Side-chain replacements in a minibinder against AhpD

The starting design is a 64-residue minibinder that rests two helices against its target, the alkyl hydroperoxide reductase AhpD from Anaeromyxobacter dehalogenans. All structures and outcomes here come from computer prediction, not laboratory measurement.

Starting binder: RTPEEEDEELLLLQDIRMNYYFFMVYYNYGLRKGDRMSADERRQLDVTARAFANAIRNYVDRFV

Target: MAALDAIREALPEPARDIKLNLQAVLQPGTLTPAQRWGVAVATAAAARNERLLAAALADARAEVEPAVIEDALAAAAVMAMNNVYYRFRHMVGKASYAEKPARLRMNRLVKPAASKVDFELFALAVSAVNGCETCVRSHEQVVVAGGLSEDQVHEAVRIAAVLHAAAVSLELAGYAAVPSAAAAAG

Backbone model:
Amino acid sequence: MAALDAIREALPEPARDIKLNLQAVLQPGTLTPAQRWGVAVATAAAARNERLLAAALADARAEVEPAVIEDALAAAAVMAMNNVYYRFRHMVGKASYAEKPARLRMNRLVKPAASKVDFELFALAVSAVNGCETCVRSHEQVVVAGGLSEDQVHEAVRIAAVLHAAAVSLELAGYAAVPSAAAAAG
Amino acid sequence: RTPEEEDEELLLLQDIRMNYYFFMVYYNYGLRKGDRMSADERRQLDVTARAFANAIRNYVDRFV
Repeated sequence: MAALDAIREALPEPARDIKLNLQAVLQPGTLTPAQRWGVAVATAAAARNERLLAAALADARAEVEPAVIEDALAAAAVMAMNNVYYRFRHMVGKASYAEKPARLRMNRLVKPAASKVDFELFALAVSAVNGCETCVRSHEQVVVAGGLSEDQVHEAVRIAAVLHAAAVSLELAGYAAVPSAAAAAG
Repeated sequence: RTPEEEDEELLLLQDIRMNYYFFMVYYNYGLRKGDRMSADERRQLDVTARAFANAIRNYVDRFV
């Protein structure tokens, strides 16, 4: 947690709730370490803040095998594409668009480096960040059918929400007083 | 099969897989809700069912 502790310390006072949530959300819960850290890495990547992603990667490497990290990054990349494409299809709702072959490669989704169910969980979390309703619905069904509980899905989405908010909060630091324990003490 | 044909086959199989999962969301809503499905859910069931069927037809037409 050392790298993410530095992220928490960098969050400004307007983001105090996010600072507290970031500490809490990555504690052991219903998810395995691979699931927890994979979701953290995938959603930090989806949040598109380089400092946050670097911190999540540094801390995840101490906790999980490289294959988990590879799958988390792949889920972020593939869902960045799929969430745009399938959200468009869902929003427009015309059968003629839905009937077109996508012609988009997503081989990692079928054949991940580590756990297939965990990859779908990473994809679910990224899809929540990116706001693709139809993707969230489909990935949720797949992970539940694959043996995950609703509590585990809920924990993953809580991590995603907090990581996304942390990325936004880091960008706020330049517009607010930098949060510092030393600022009040001198 | 050539590498190009294998690549096309994989793309069509991915379409089948994705459209199956989208269809299953609304299929399962239909089983659970019946007459209580919203108009939007009914529309999405129809759209995803057509997309799933068409993805299968594309594969069959090309490789079967």

Helix 1 supplies most of the interface. Its M18 and F22 lie against target Y86, its Q14 and D15 hydrogen-bond to the backbone of the target's P101–M106 loop, and its N19 hydrogen-bonds to target R89. Binder D7 and R17 form salt bridges with target R105 and E120, respectively. Helix 2 meets target H90, A98 and E99. Each mutant is made from, and compared with, the best design so far, called the template.

1. What do Y21R and A51G do together? They are predicted to boost binding. In helix 1, Y21 lay against target V142, whereas arginine forms a salt bridge with target E120 and hydrogen-bonds to S138 and H139. Binder R17 gives up its own bridge to E120 and settles against target V110. In helix 2, glycine loses most of alanine's contact with target A98. The arginine's polar network is the likelier cause, but neither replacement is tested alone. Both enter the template.

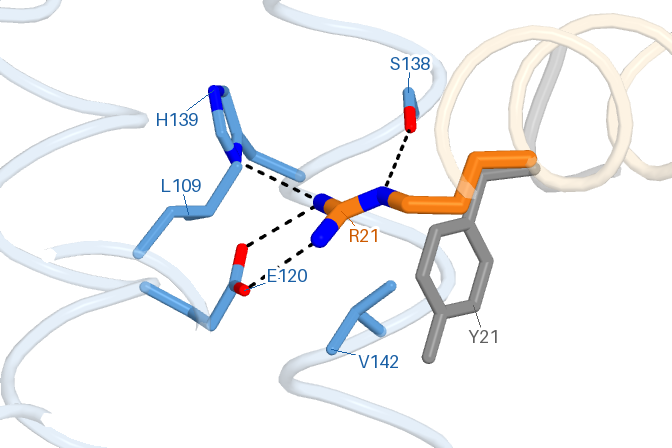
Y21R is shown near target E120, S138, H139 and V142, with the old side chain gray, the new one orange and target residues blue. Here and below, any dashes link polar atoms that lie close in one sampled model; only those that persist from model to model count as bonds in the text.

2. How does R17Y fare? This mutant is far more likely to bind, by the model. The arginine leaned on target V110, while tyrosine hydrogen-bonds to target K116. With binder R21 now paired to target E120, a neutral side chain at 17 plausibly relieves crowding of positive charge near K116 while offering it a polar partner. Y17 is carried forward.

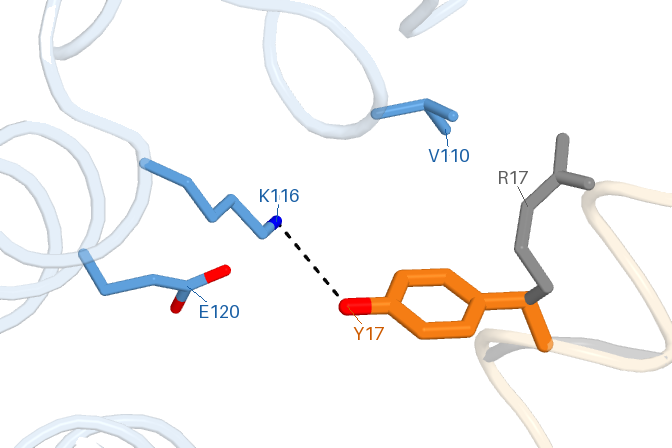
R17Y is shown with target V110, K116 and E120.

3. What follows from D15V in helix 1? The calculation strongly disfavors it. Valine still touches target P101, but its hydrocarbon side chain cannot keep aspartate's hydrogen bond to the backbone of target A102. That bond probably helps anchor the binder to the loop. The template keeps D15.

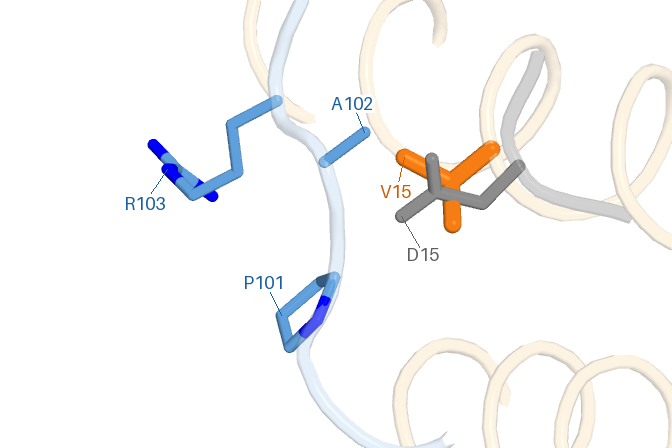
D15V appears beside target P101, A102 and R103.

4. Does V25L alter the prediction? Hardly at all, and V25 stays. Valine nestles against target R137, S138 and Q141, with a backbone hydrogen bond to Q141. Leucine retains only the R137 contact, and neighboring binder Y26 loses a hydrogen bond to target T134. The exact fit along this part of helix 1 seems forgiving.

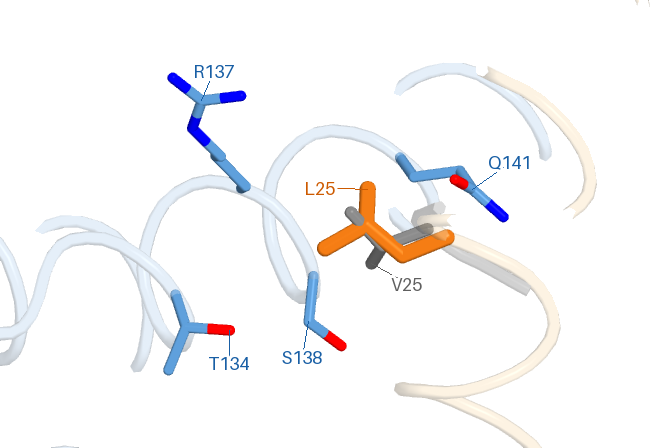
V25L is drawn with target T134, R137, S138 and Q141.

5. What happens when N19A is combined with V47L? The pair is predicted to diminish binding. Alanine loses the hydrogen bond to target R89 and finds no lasting contact. In helix 2, leucine keeps valine's contacts with target G93 and A95 but not K94. Binder Y26 also loses hydrogen bonds to target H90 and T134. The missing polar contacts may explain the decline, though the replacements cannot be judged separately. Neither is kept.

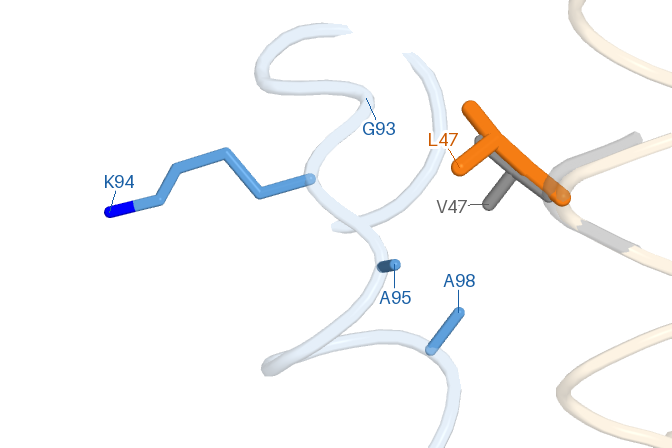
V47L is shown with target G93, K94, A95 and A98.

6. How does the model respond to N58Y, late in helix 2? Predicted binding is essentially unchanged. Asparagine only grazes target P101, whereas the tyrosine ring lies against it. Aromatic rings often suit proline, but this contact brings no net benefit, perhaps because binder V47 loses touch with target G93. N58 remains.

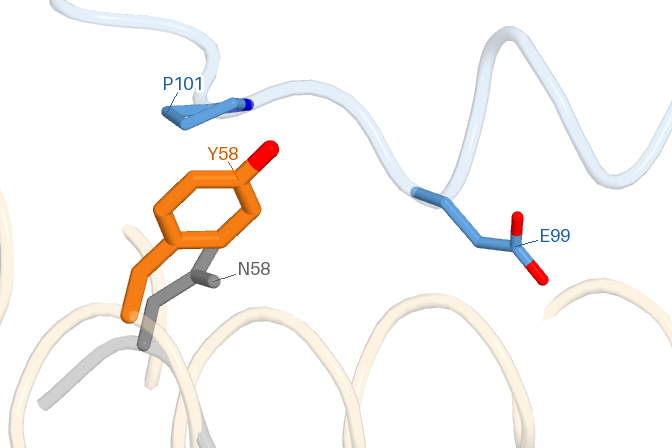
N58Y appears with target E99 and P101.

7. What is the effect of Y29I, near the end of helix 1? It is favored by the calculation. The template's tyrosine rests against target R137, and the smaller isoleucine scarcely reaches it. No new interaction appears, so the contacts do not explain the gain. I29 joins the template.

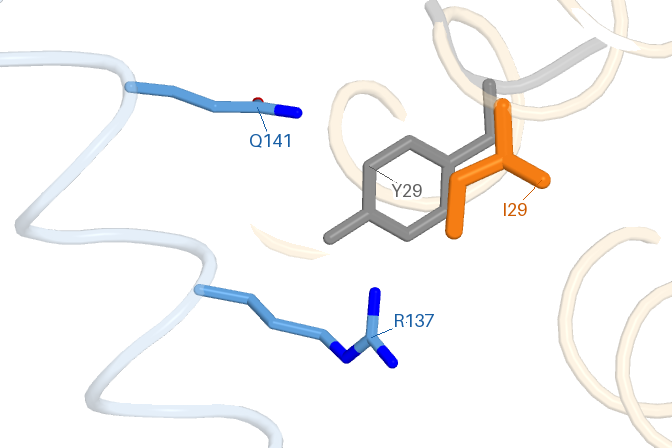
Y29I is drawn beside target R137 and Q141.

8. What does N19W do? By the model, it makes binding far less likely. Tryptophan presses against target R89 and A98 but lacks asparagine's hydrogen bond to R89. Binder Q14 also loses its bond to the backbone of target M106, and binder R21 its contact with target V142. Both replacements tried at 19 remove the R89 bond, which suggests that it matters, and the bulky ring may additionally disturb the seating of helix 1. N19 is retained.

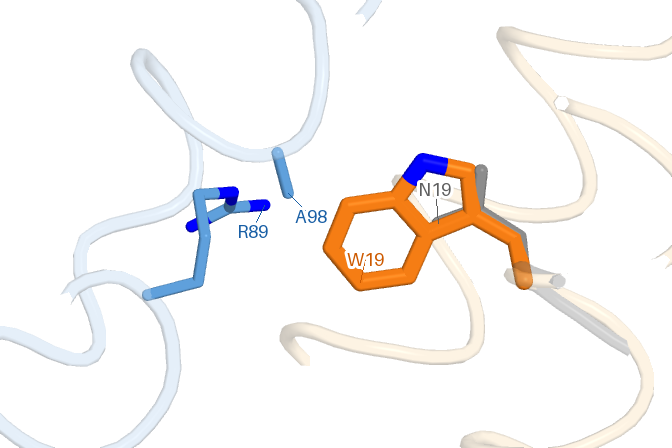
N19W is shown with target R89 and A98.

9. How does Q14I compare with the template? It is about as likely to bind, by the model. Glutamine hydrogen-bonds to the backbone of target L104 and M106. Isoleucine instead fits against target M106, N107 and V110, while binder E8 gains a salt bridge with target R103. The new contacts may offset the lost bonds. Q14 stays.

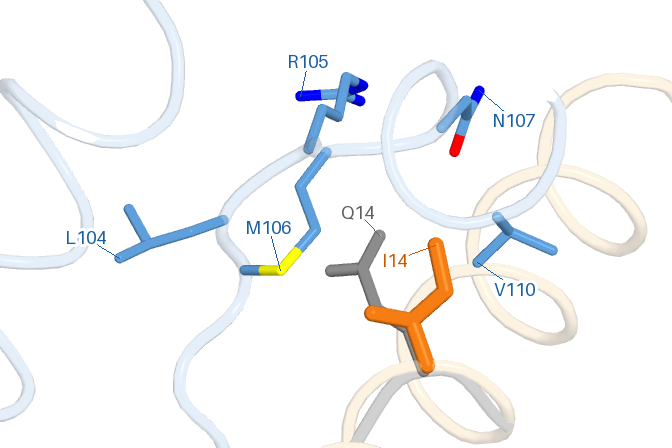
Q14I appears among target L104, R105, M106, N107 and V110.

10. Does M18L matter in the middle of helix 1? The calculation has no real preference, so M18 remains. Both side chains sit against target Y86, M106 and L109. This hydrophobic patch appears to accept either of these similarly sized nonpolar residues.

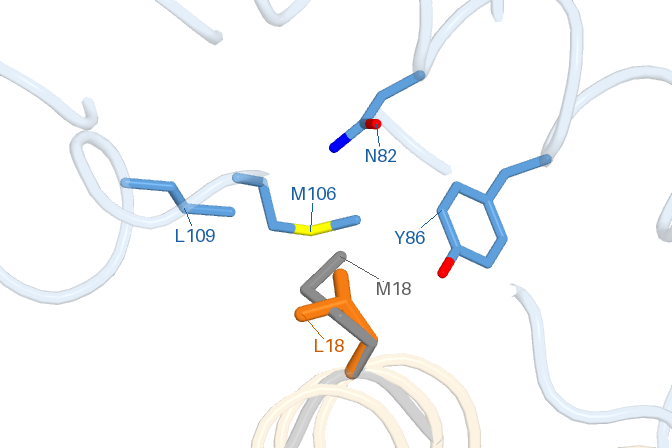
M18L is drawn with target N82, Y86, M106 and L109.

11. What comes of R43K in helix 2? Predicted binding holds about level. Arginine hydrogen-bonds to the backbone of target G93, while lysine keeps the positive charge but only brushes target V92 and G93. That bond seems to contribute little. The template keeps R43.

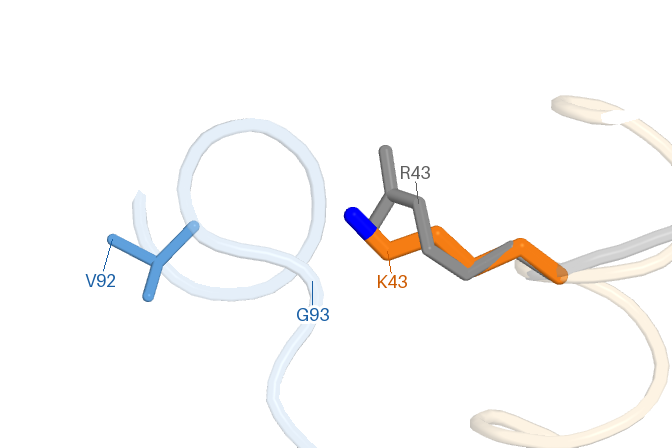
R43K is shown beside target V92 and G93.

12. How does M24T fare in helix 1? It is neither favored nor disfavored by the calculation. Methionine hardly contacts target Q141, and threonine adds a hydrogen bond to it, but binder R21 loses contact with target V142. These changes may cancel, or the new bond may be worth little more than one to water. M24 is kept.

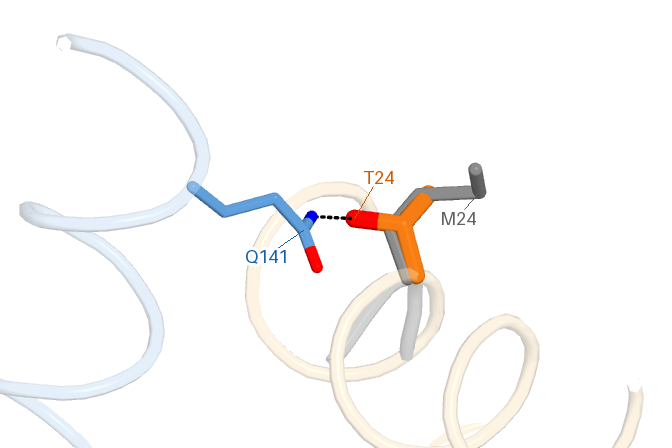
M24T appears next to target Q141.

13. What does the added hydroxyl of F22Y do? It leaves modelled binding much the same. Tyrosine preserves the ring's contacts with target Y86, T134 and S138 and also reaches C135. The shared aromatic ring probably does the useful work, and F22 stays.

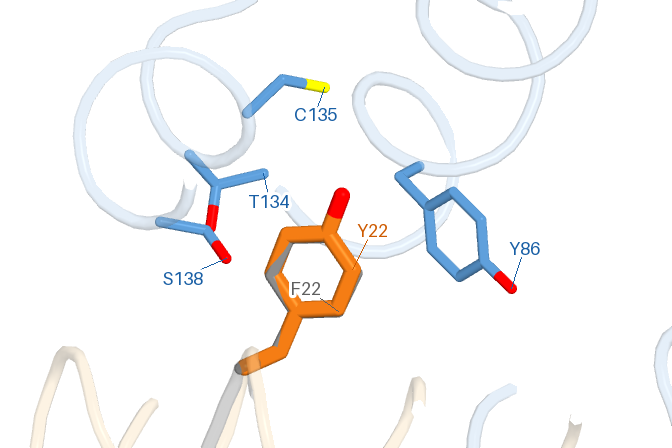
F22Y is drawn with target Y86, T134, C135 and S138.

14. Does S38T, in the loop between the binder's helices, make a difference? The model finds almost none. Neither residue holds a lasting contact with the target, consistent with a conservative replacement away from the interface. S38 remains.

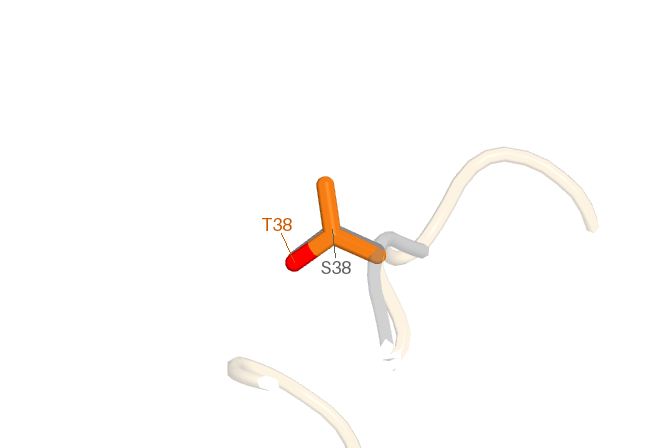
S38T is shown with no target residue close enough to draw.

15. What about V47I in helix 2? The predicted chance of binding stays about the same. Isoleucine is slightly larger but shares valine's branching near the backbone, and both lie against target G93, K94 and A95. The extra carbon apparently adds nothing useful, so V47 is retained.

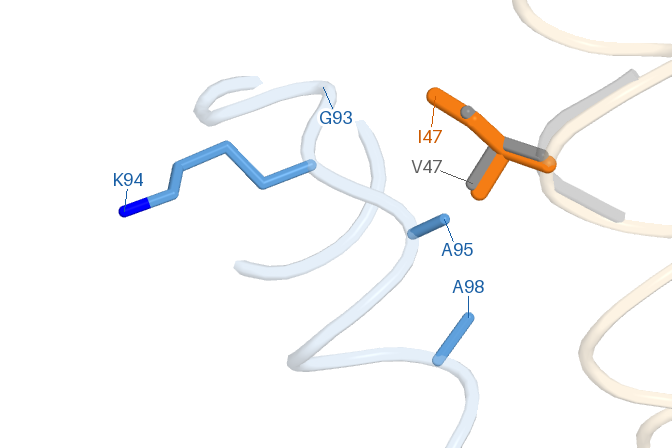
V47I appears with target G93, K94, A95 and A98.

The best design overall is mutant 7, which carries R17Y, Y21R, Y29I and A51G. By the model, it is far more likely to bind than the starting design, and its interface is predicted with confidence.

Final binder: RTPEEEDEELLLLQDIYMNYRFFMVYYNIGLRKGDRMSADERRQLDVTARGFANAIRNYVDRFV

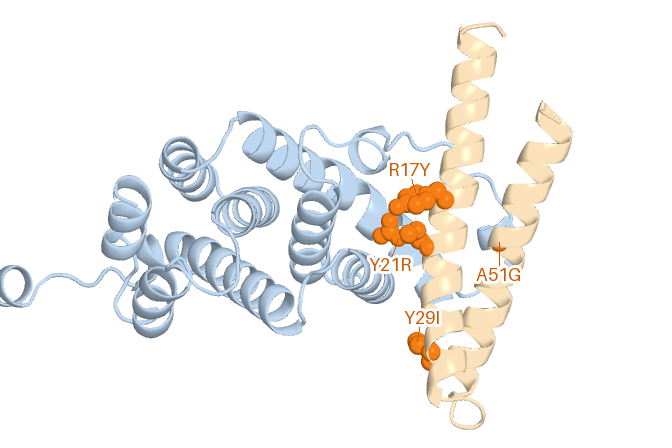
The whole final complex is shown with the target pale blue, the binder pale orange and the side chains that differ from the start as orange spheres.

Against this target, the predictions favor a first helix with a hydrophobic center and well-matched polar side chains around it. The center takes methionine or leucine at binder position 18 and phenylalanine or tyrosine at 22, both against target Y86. Around it, the favored pairings are binder D15 with the backbone of target A102, binder N19 with target R89, and binder Y17 with target K116. Binder R21 engages target E120, S138 and H139, although its benefit is seen only together with G51. Isoleucine is preferred to tyrosine at 29, for unclear reasons.

On helix 2, valine or isoleucine at 47 suits the target's G93–A95 stretch. Binder positions 14, 24, 25, 38, 43 and 58 tolerate the replacements tried without gaining from them. The calculations argue against keeping arginine at 17 alongside R21, and against trading the small polar side chains at 15 and 19 for hydrophobic ones, even when those still touch the target.